Researcher: A peptidyl-prolyl isomerase offers a site where oily side chains lie among polar groups, so a binder has to bury the former without stranding the latter away from water. Our target is peptidyl-prolyl cis-trans isomerase C from Poriferisphaera corsica, and the binder is a 91-residue helical minibinder.

Target, possibly one domain of the protein: MARAVASHILVSTEAEALELKKEIDAGVSSFADLAKQKSQCPSGRAGGSLGEFGQGDMVPEFDAVVFGDIELGKVSEPVKTQFGYHLLIVEKRIG

Starting binder: SEEEAERLLREIEEELEEIYEDLNSPAVINGYMVGRLIENAPPGEVDRAEREAERLLDFMERFYKRKGDKELVEKVRKIRELVRRFFAARR

Structure prediction before any mutation:
Amino acid sequence: MARAVASHILVSTEAEALELKKEIDAGVSSFADLAKQKSQCPSGRAGGSLGEFGQGDMVPEFDAVVFGDIELGKVSEPVKTQFGYHLLIVEKRIG
Amino acid sequence: SEEEAERLLREIEEELEEIYEDLNSPAVINGYMVGRLIENAPPGEVDRAEREAERLLDFMERFYKRKGDKELVEKVRKIRELVRRFFAARR
């Protein structure tokens, strides 16, 4: 019954994902602004929002991060999927 | 046929654009991934790609059913039908 509210940024390369993470962690840019500017997913139009979802609703690579131990509001390390590299940020865990 | 598969792909992409307009919805990323699976499925992986696409679409339909959004439920059902026809044409 675990659910979460999260956002993501999808880019083509690990190097680009790492550069974006550095900018966010340093406070140079916001996660939402970079999602709008850089994300390849249409969710970037809404700042990368994924809304609320449970385990198994999306790709399994997300579950280890979103439902793991990452601190709320912290940008993840790049997560590789068959679609590229994702940065994830968890706003809320429910349940 | 390849011509039919290409027509279906374009039709699916067009239908997905309405899903993408429902911003902040978890259905947006699932729709995007369905589109990418269809676009990129090699011939030897059609069965696997179809199963994954069906799983992603199952979530999208459940999500819109819970929201009571009848129009987007019907949109997801239409996309599913097109996806099934796409994979049938690709086989």

Modeller: Every structure and outcome here is computed, judged at a predicted interface rather than measured. Each mutant is made from the best design so far, the template, and compared with it. Edits always refer to the binder.

Researcher: What does R36M, in helix 2, do?

Modeller: It comes out about level in the prediction, so the template stays. Methionine rests against target F83 as arginine does, suggesting that this contact needs no charge. Elsewhere, binder E17 loses its salt bridge to target R45.

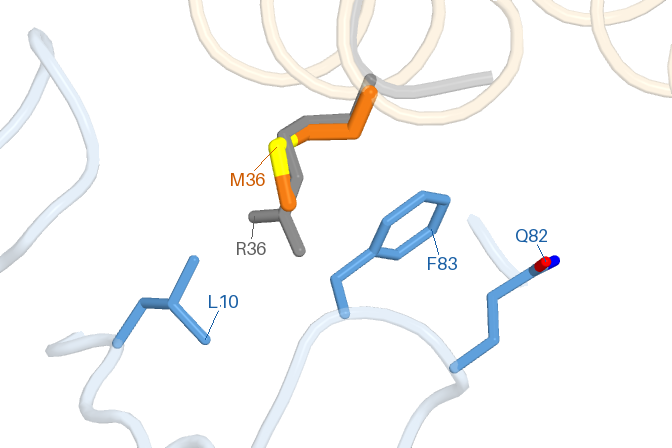
R36M near target L10, Q82 and F83, with the old side chain gray, the new one orange and target residues blue. These views use one predicted model apiece and draw its polar contacts as dashes; a bond that most other predictions lack is treated as absent in the text.

Researcher: And L23R, N30L and F59R together?

Modeller: That mutant is more likely to bind, by the model, and becomes the template. Binder R23 trades packing on target A46 for a hydrogen bond to the target's R45 backbone. Binder positions 30 and 59 shift from target D57 to M58: leucine lies against it, while arginine touches it and bonds to its backbone. Covering that oily methionine may help, but no edit can be credited alone.

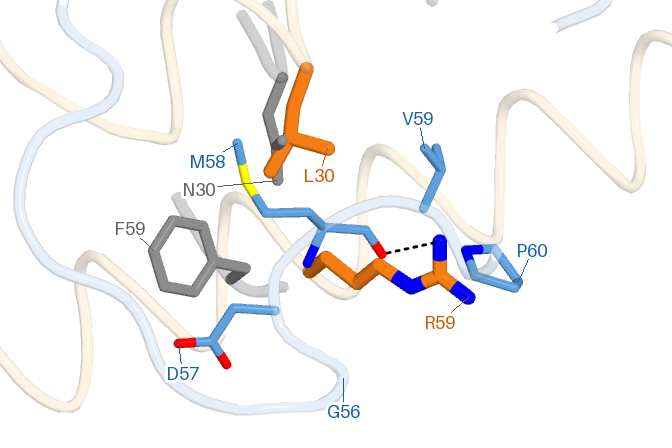
F59R and N30L beside target D57, M58 and V59.

Researcher: What about R23L, N24D and R66E?

Modeller: The prediction is essentially unchanged, and none is kept. Binder L23 returns to target A46, and D24 preserves a hydrogen bond to target S49. R66E removes a like-charge encounter with target R3, but also a salt bridge to target D57, so gains and losses may cancel.

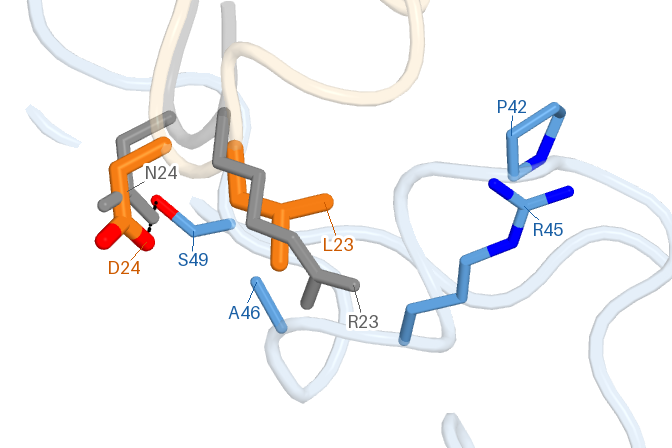
N24D and R23L near target R45, A46 and S49.

Researcher: How does I29E, in helix 2, fare?

Modeller: It falls behind in the prediction. Isoleucine sits in a pocket formed by target H8, C41, L50, M58 and F62. Glutamate makes hydrogen bonds to target H8 and S43 but leaves F62, and neighbouring contacts loosen. Those bonds probably cannot repay the cost of burying a charge.

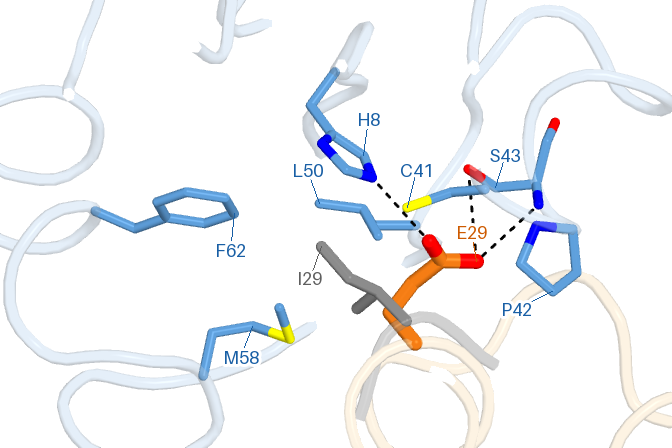
I29E among target H8, C41, S43, L50, M58 and F62.

Researcher: Next door, L30F?

Modeller: By the model, this mutant is less likely to bind, so leucine stays. The ring keeps the contact with target M58 and also reaches D57. An aromatic face may suit that acidic neighbour poorly, though the contacts give no clear explanation.

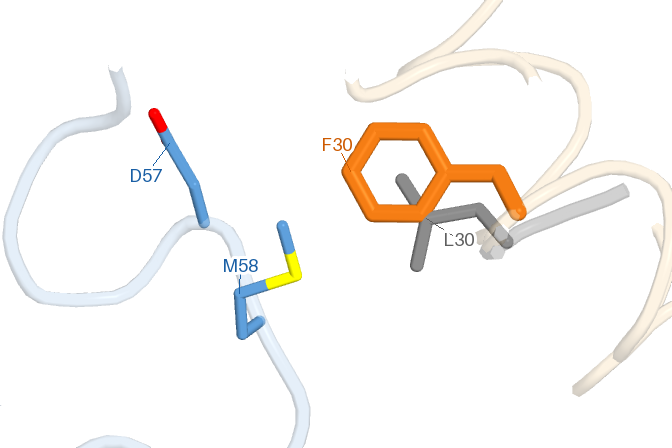
L30F beside target D57 and M58.

Researcher: What happens with N24G, in the loop before helix 2?

Modeller: It comes out ahead in the prediction and joins the template. Asparagine's hydrogen bond to target S49 gives way to a backbone-to-backbone bond with target G51, and binder P26 gains contact with target L50. Glycine allows backbone angles that other residues resist, which may let the loop settle closer.

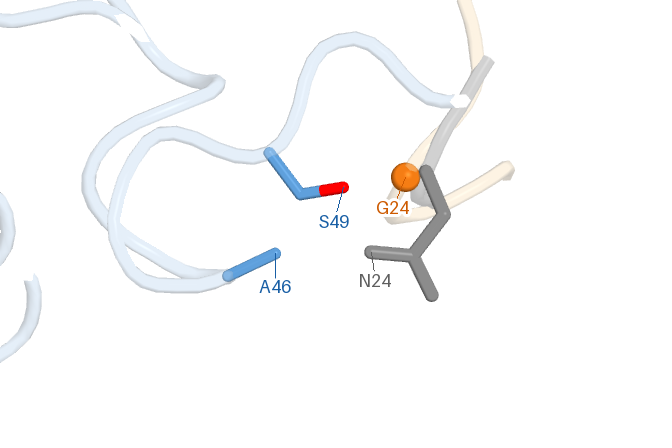
N24G near target A46 and S49.

Researcher: Suppose we combine R23L, G24N and I29R.

Modeller: The mutant is far less likely to bind, by the model, and is dropped. It has no reliable predicted placement, so its contacts cannot be read. A long, charged arginine in the oily pocket is a plausible cause, but the edits also replace both loop residues that bond to the target's backbone.

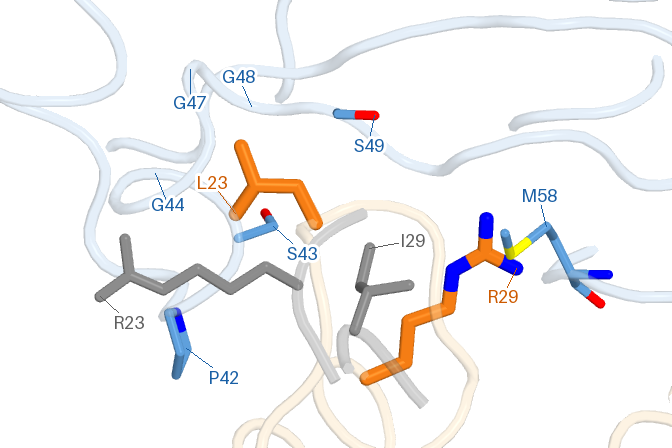
I29R and R23L, laid onto the earlier design's pose, near target P42, S43, S49 and M58.

Researcher: And I29Y with L37I and R59H?

Modeller: This one trails the template in the prediction. Binder Y29 occupies the pocket, reaching target V59 and H86 while leaving C41. Binder I37 still meets target F83, and H59 bonds to the backbone of target D57 instead of M58. Burying tyrosine's hydroxyl might be costly, but the effects cannot be separated.

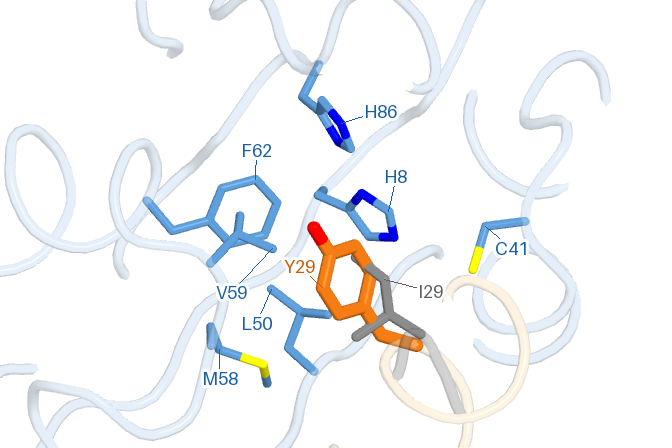
I29Y among target H8, L50, V59, F62 and H86.

Researcher: What do G24S, P26F and R36L give?

Modeller: They put the mutant far behind in the prediction. Binder S24 only grazes the target, losing glycine's bond to target G51. Binder F26 makes a backbone bond to target L50 and spreads over F53, D57 and M58, while binder L36 stays on target F83. Despite the new contacts, removing both glycine and proline may spoil the turn into helix 2.

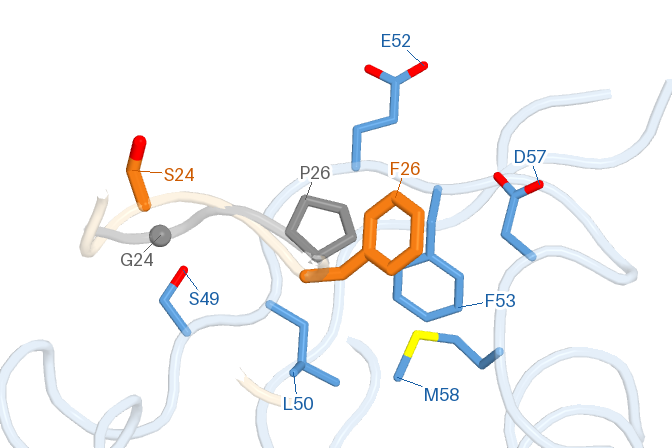
P26F and G24S near target S49, L50, F53, D57 and M58.

Researcher: How about M33E, further along helix 2?

Modeller: It is less likely to bind, by the model. Methionine spans target V59 and F83, whereas glutamate keeps only F83, and a carboxylate probably suits that nonpolar patch badly. Binder R66 also loses its salt bridge to target D57.

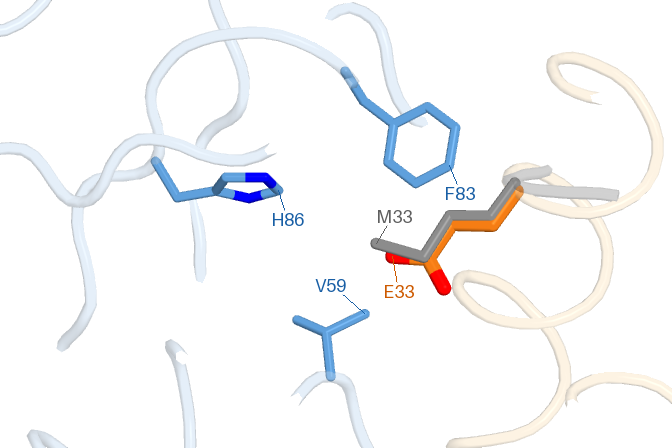
M33E near target V59, F83 and H86.

Researcher: Take R23F, Y32Q and R59M together.

Modeller: The prediction places that mutant far behind the template. Binder F23 and M59 still touch the target, but cannot make the arginines' hydrogen bonds to its backbone. Binder Q32 bonds to the backbone of target Q40, yet loses tyrosine's reach to target L10. Any of these losses could contribute.

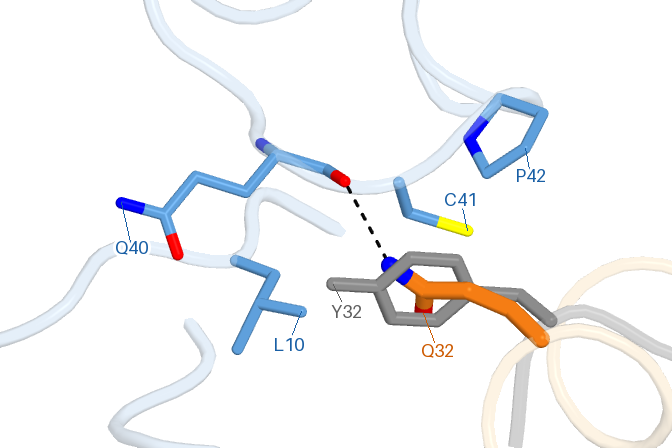
Y32Q beside target L10, Q40, C41 and P42.

Researcher: What does I29E do now that the template carries G24?

Modeller: Here it makes binding far less likely, by the model. Glutamate again bonds to target H8 and loses F62, while binder P26 comes off target L50. The same direction on two templates supports the inference that this pocket dislikes a buried acid.

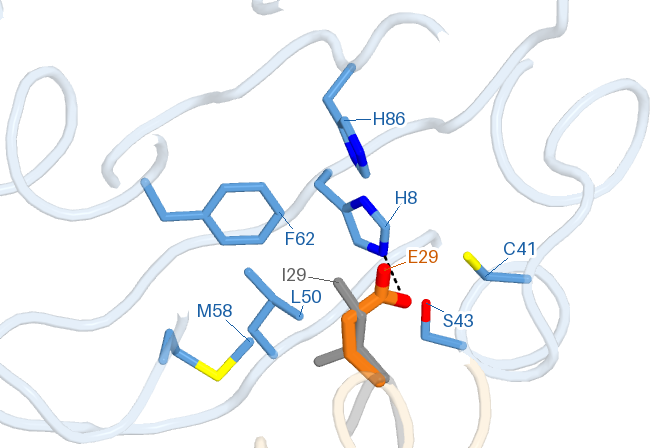
I29E among target H8, C41, L50, M58 and F62.

Researcher: And R36K?

Modeller: It roughly ties in the prediction, so arginine remains. Lysine keeps the positive charge and leans on target F83 in the same way, presumably through the hydrocarbon stretch that both side chains share.

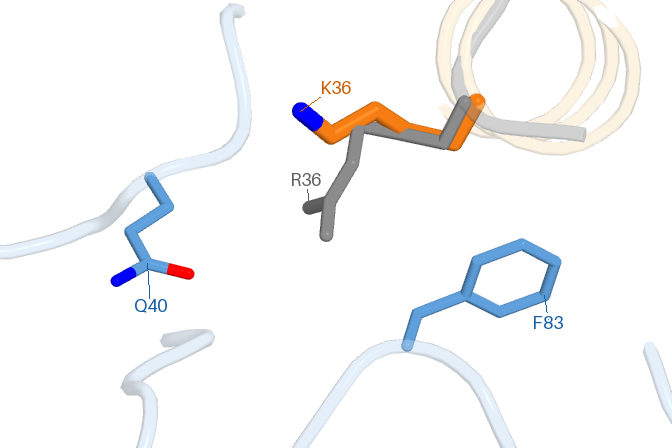
R36K near target Q40 and F83.

Researcher: What about a ring there, R36F?

Modeller: The mutant is about as likely to bind, by the model, and is not adopted. Phenylalanine also contacts target F83, but pairing two aromatic residues brings no evident advantage over arginine.

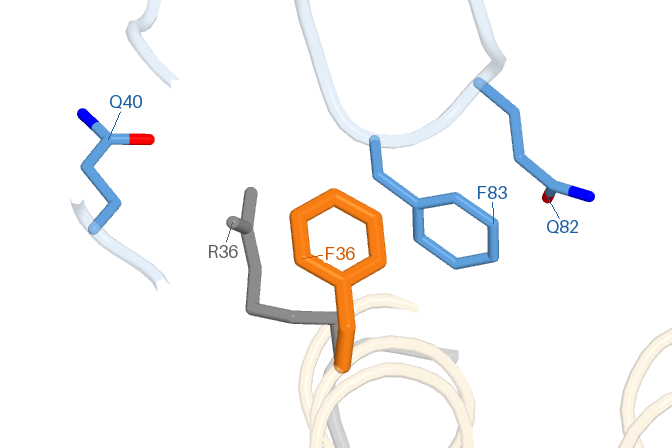
R36F near target Q40, Q82 and F83.

Researcher: And a ring at position 29, I29F?

Modeller: That comes out ahead in the prediction and becomes the template. Phenylalanine retains target H8, C41, L50 and F62, and exchanges M58 for H86. A larger, flat, uncharged side chain probably fills this ring-lined pocket better. It lacks tyrosine's hydroxyl, though the tyrosine mutant's other edits prevent a clean comparison.

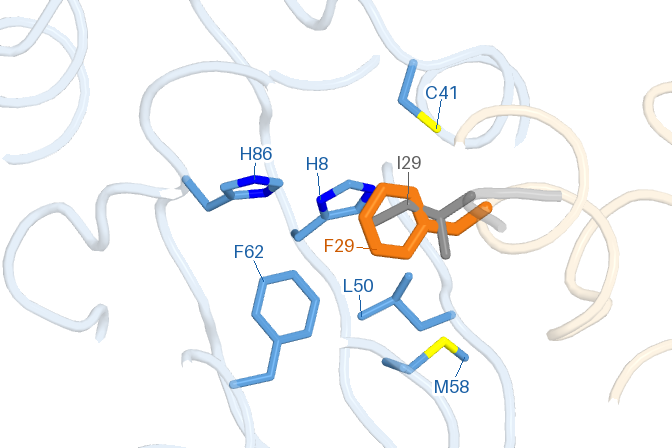
I29F among target H8, C41, L50, F62 and H86.

Researcher: How does M33I compare?

Modeller: There is little to choose between them in the prediction, so methionine stays. Isoleucine keeps target F83 but lets go of M58 and V59. Binder F29 picks up both, which may compensate.

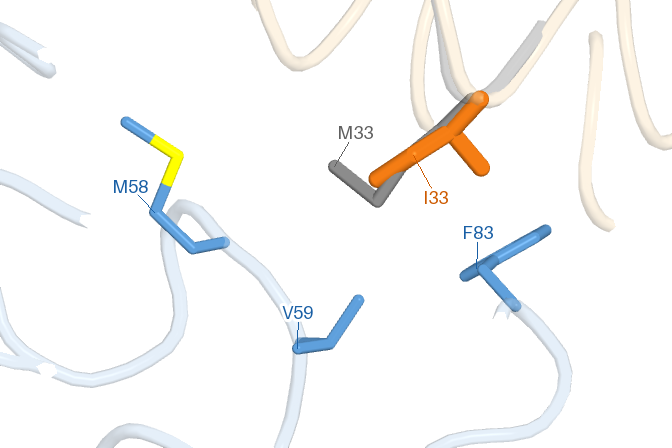
M33I beside target M58, V59 and F83.

Researcher: What about Y20L, in helix 1?

Modeller: By the model, it is far less likely to bind. Leucine touches target P42 as tyrosine does, but binder E17 loses its salt bridge to target R45, and binder F29 shifts off target C41. Aromatic rings stack well on proline, which may be what leucine lacks. The salt bridge alone is a weak explanation, since R36M loses it without penalty.

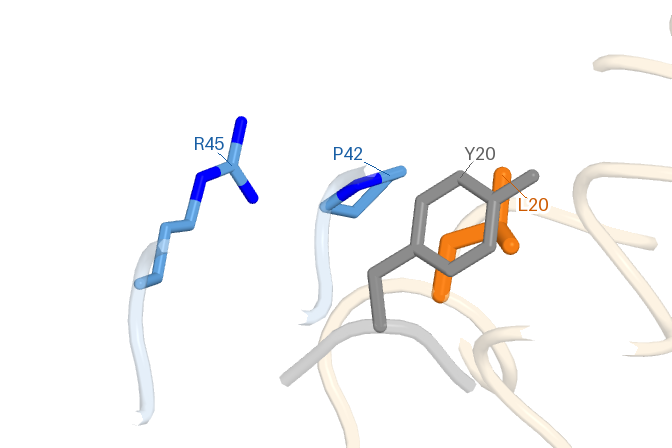
Y20L near target P42 and R45.

Researcher: And S25W, in the loop?

Modeller: It lands far behind in the prediction. Serine only brushes target L50, while tryptophan lies across P42, S43, A46 and L50. Meanwhile, binder E17, V28 and M33 lose contacts with target R45, S43 and V59, respectively. The bulky ring may wedge the surrounding interface out of position.

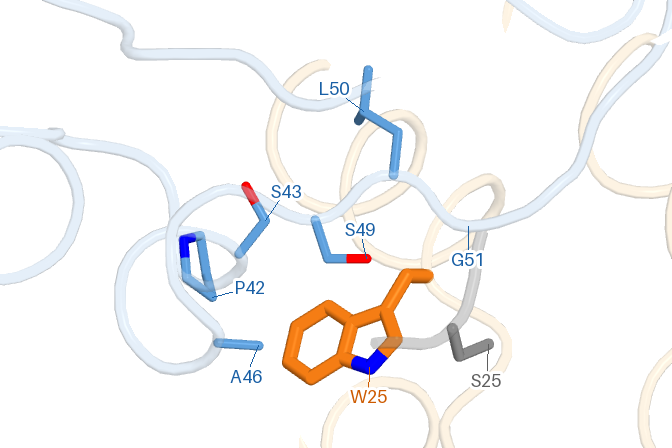
S25W near target P42, S43, A46 and L50.

Researcher: What does R36S do?

Modeller: It finishes about even in the prediction, leaving the template as it is. Even small, polar serine keeps arginine's contact with target F83, so this position seems to ask little of its side chain.

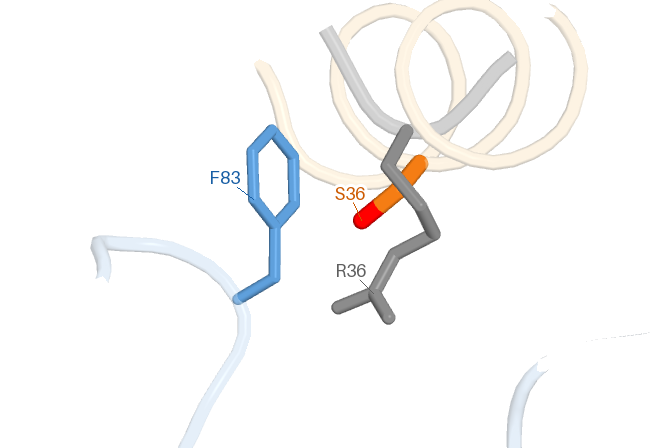
R36S beside target F83.

Researcher: Which design is best overall?

Modeller: The one carrying L23R, N24G, I29F, N30L and F59R. It is far more likely to bind than the starting design, by the model, and its interface is predicted with confidence.

Final binder: SEEEAERLLREIEEELEEIYEDRGSPAVFLGYMVGRLIENAPPGEVDRAEREAERLLDRMERFYKRKGDKELVEKVRKIRELVRRFFAARR

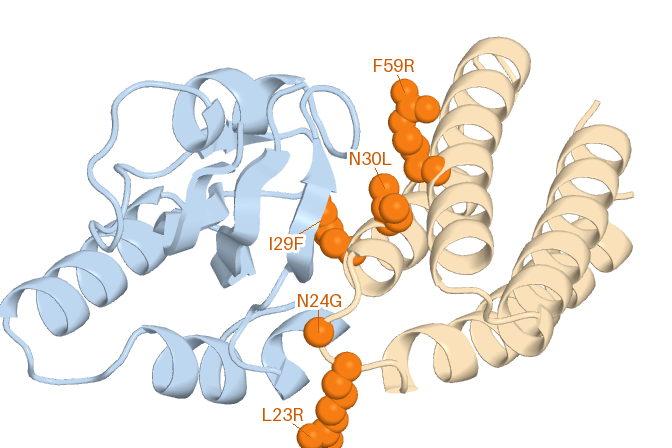
The whole final complex, with the target pale blue, the binder pale orange and side chains that differ from the start as orange spheres.

Researcher: So what does this target want from a binder?

Modeller: The predictions favor a largely nonpolar face on helix 2, centred on phenylalanine at binder position 29, in the pocket of target H8, C41, L50, F62 and H86. Around it, binder L30 covers target M58, and methionine or isoleucine at 33 meets target F83. Binder Y20, V28 and Y32 gather around target P42, with the clearest case for a ring at 20.

In the binder's loop, they favor glycine at 24 and a small residue such as serine at 25. Arginines at 23 and 59 are supported only as part of a group with L30. The hydrogen bonds seen earlier from positions 23, 24 and 59 are absent from the final predicted interface, so they should not be treated as requirements. Binder position 36 tolerates every replacement tried.

The predictions argue against charge in the pocket at 29, an acid at 33, leucine at 20, and bulky rings at 25 or 30. Extra contacts alone are a poor guide: the model favors added bulk where a pocket appears to have room for it and matching chemistry.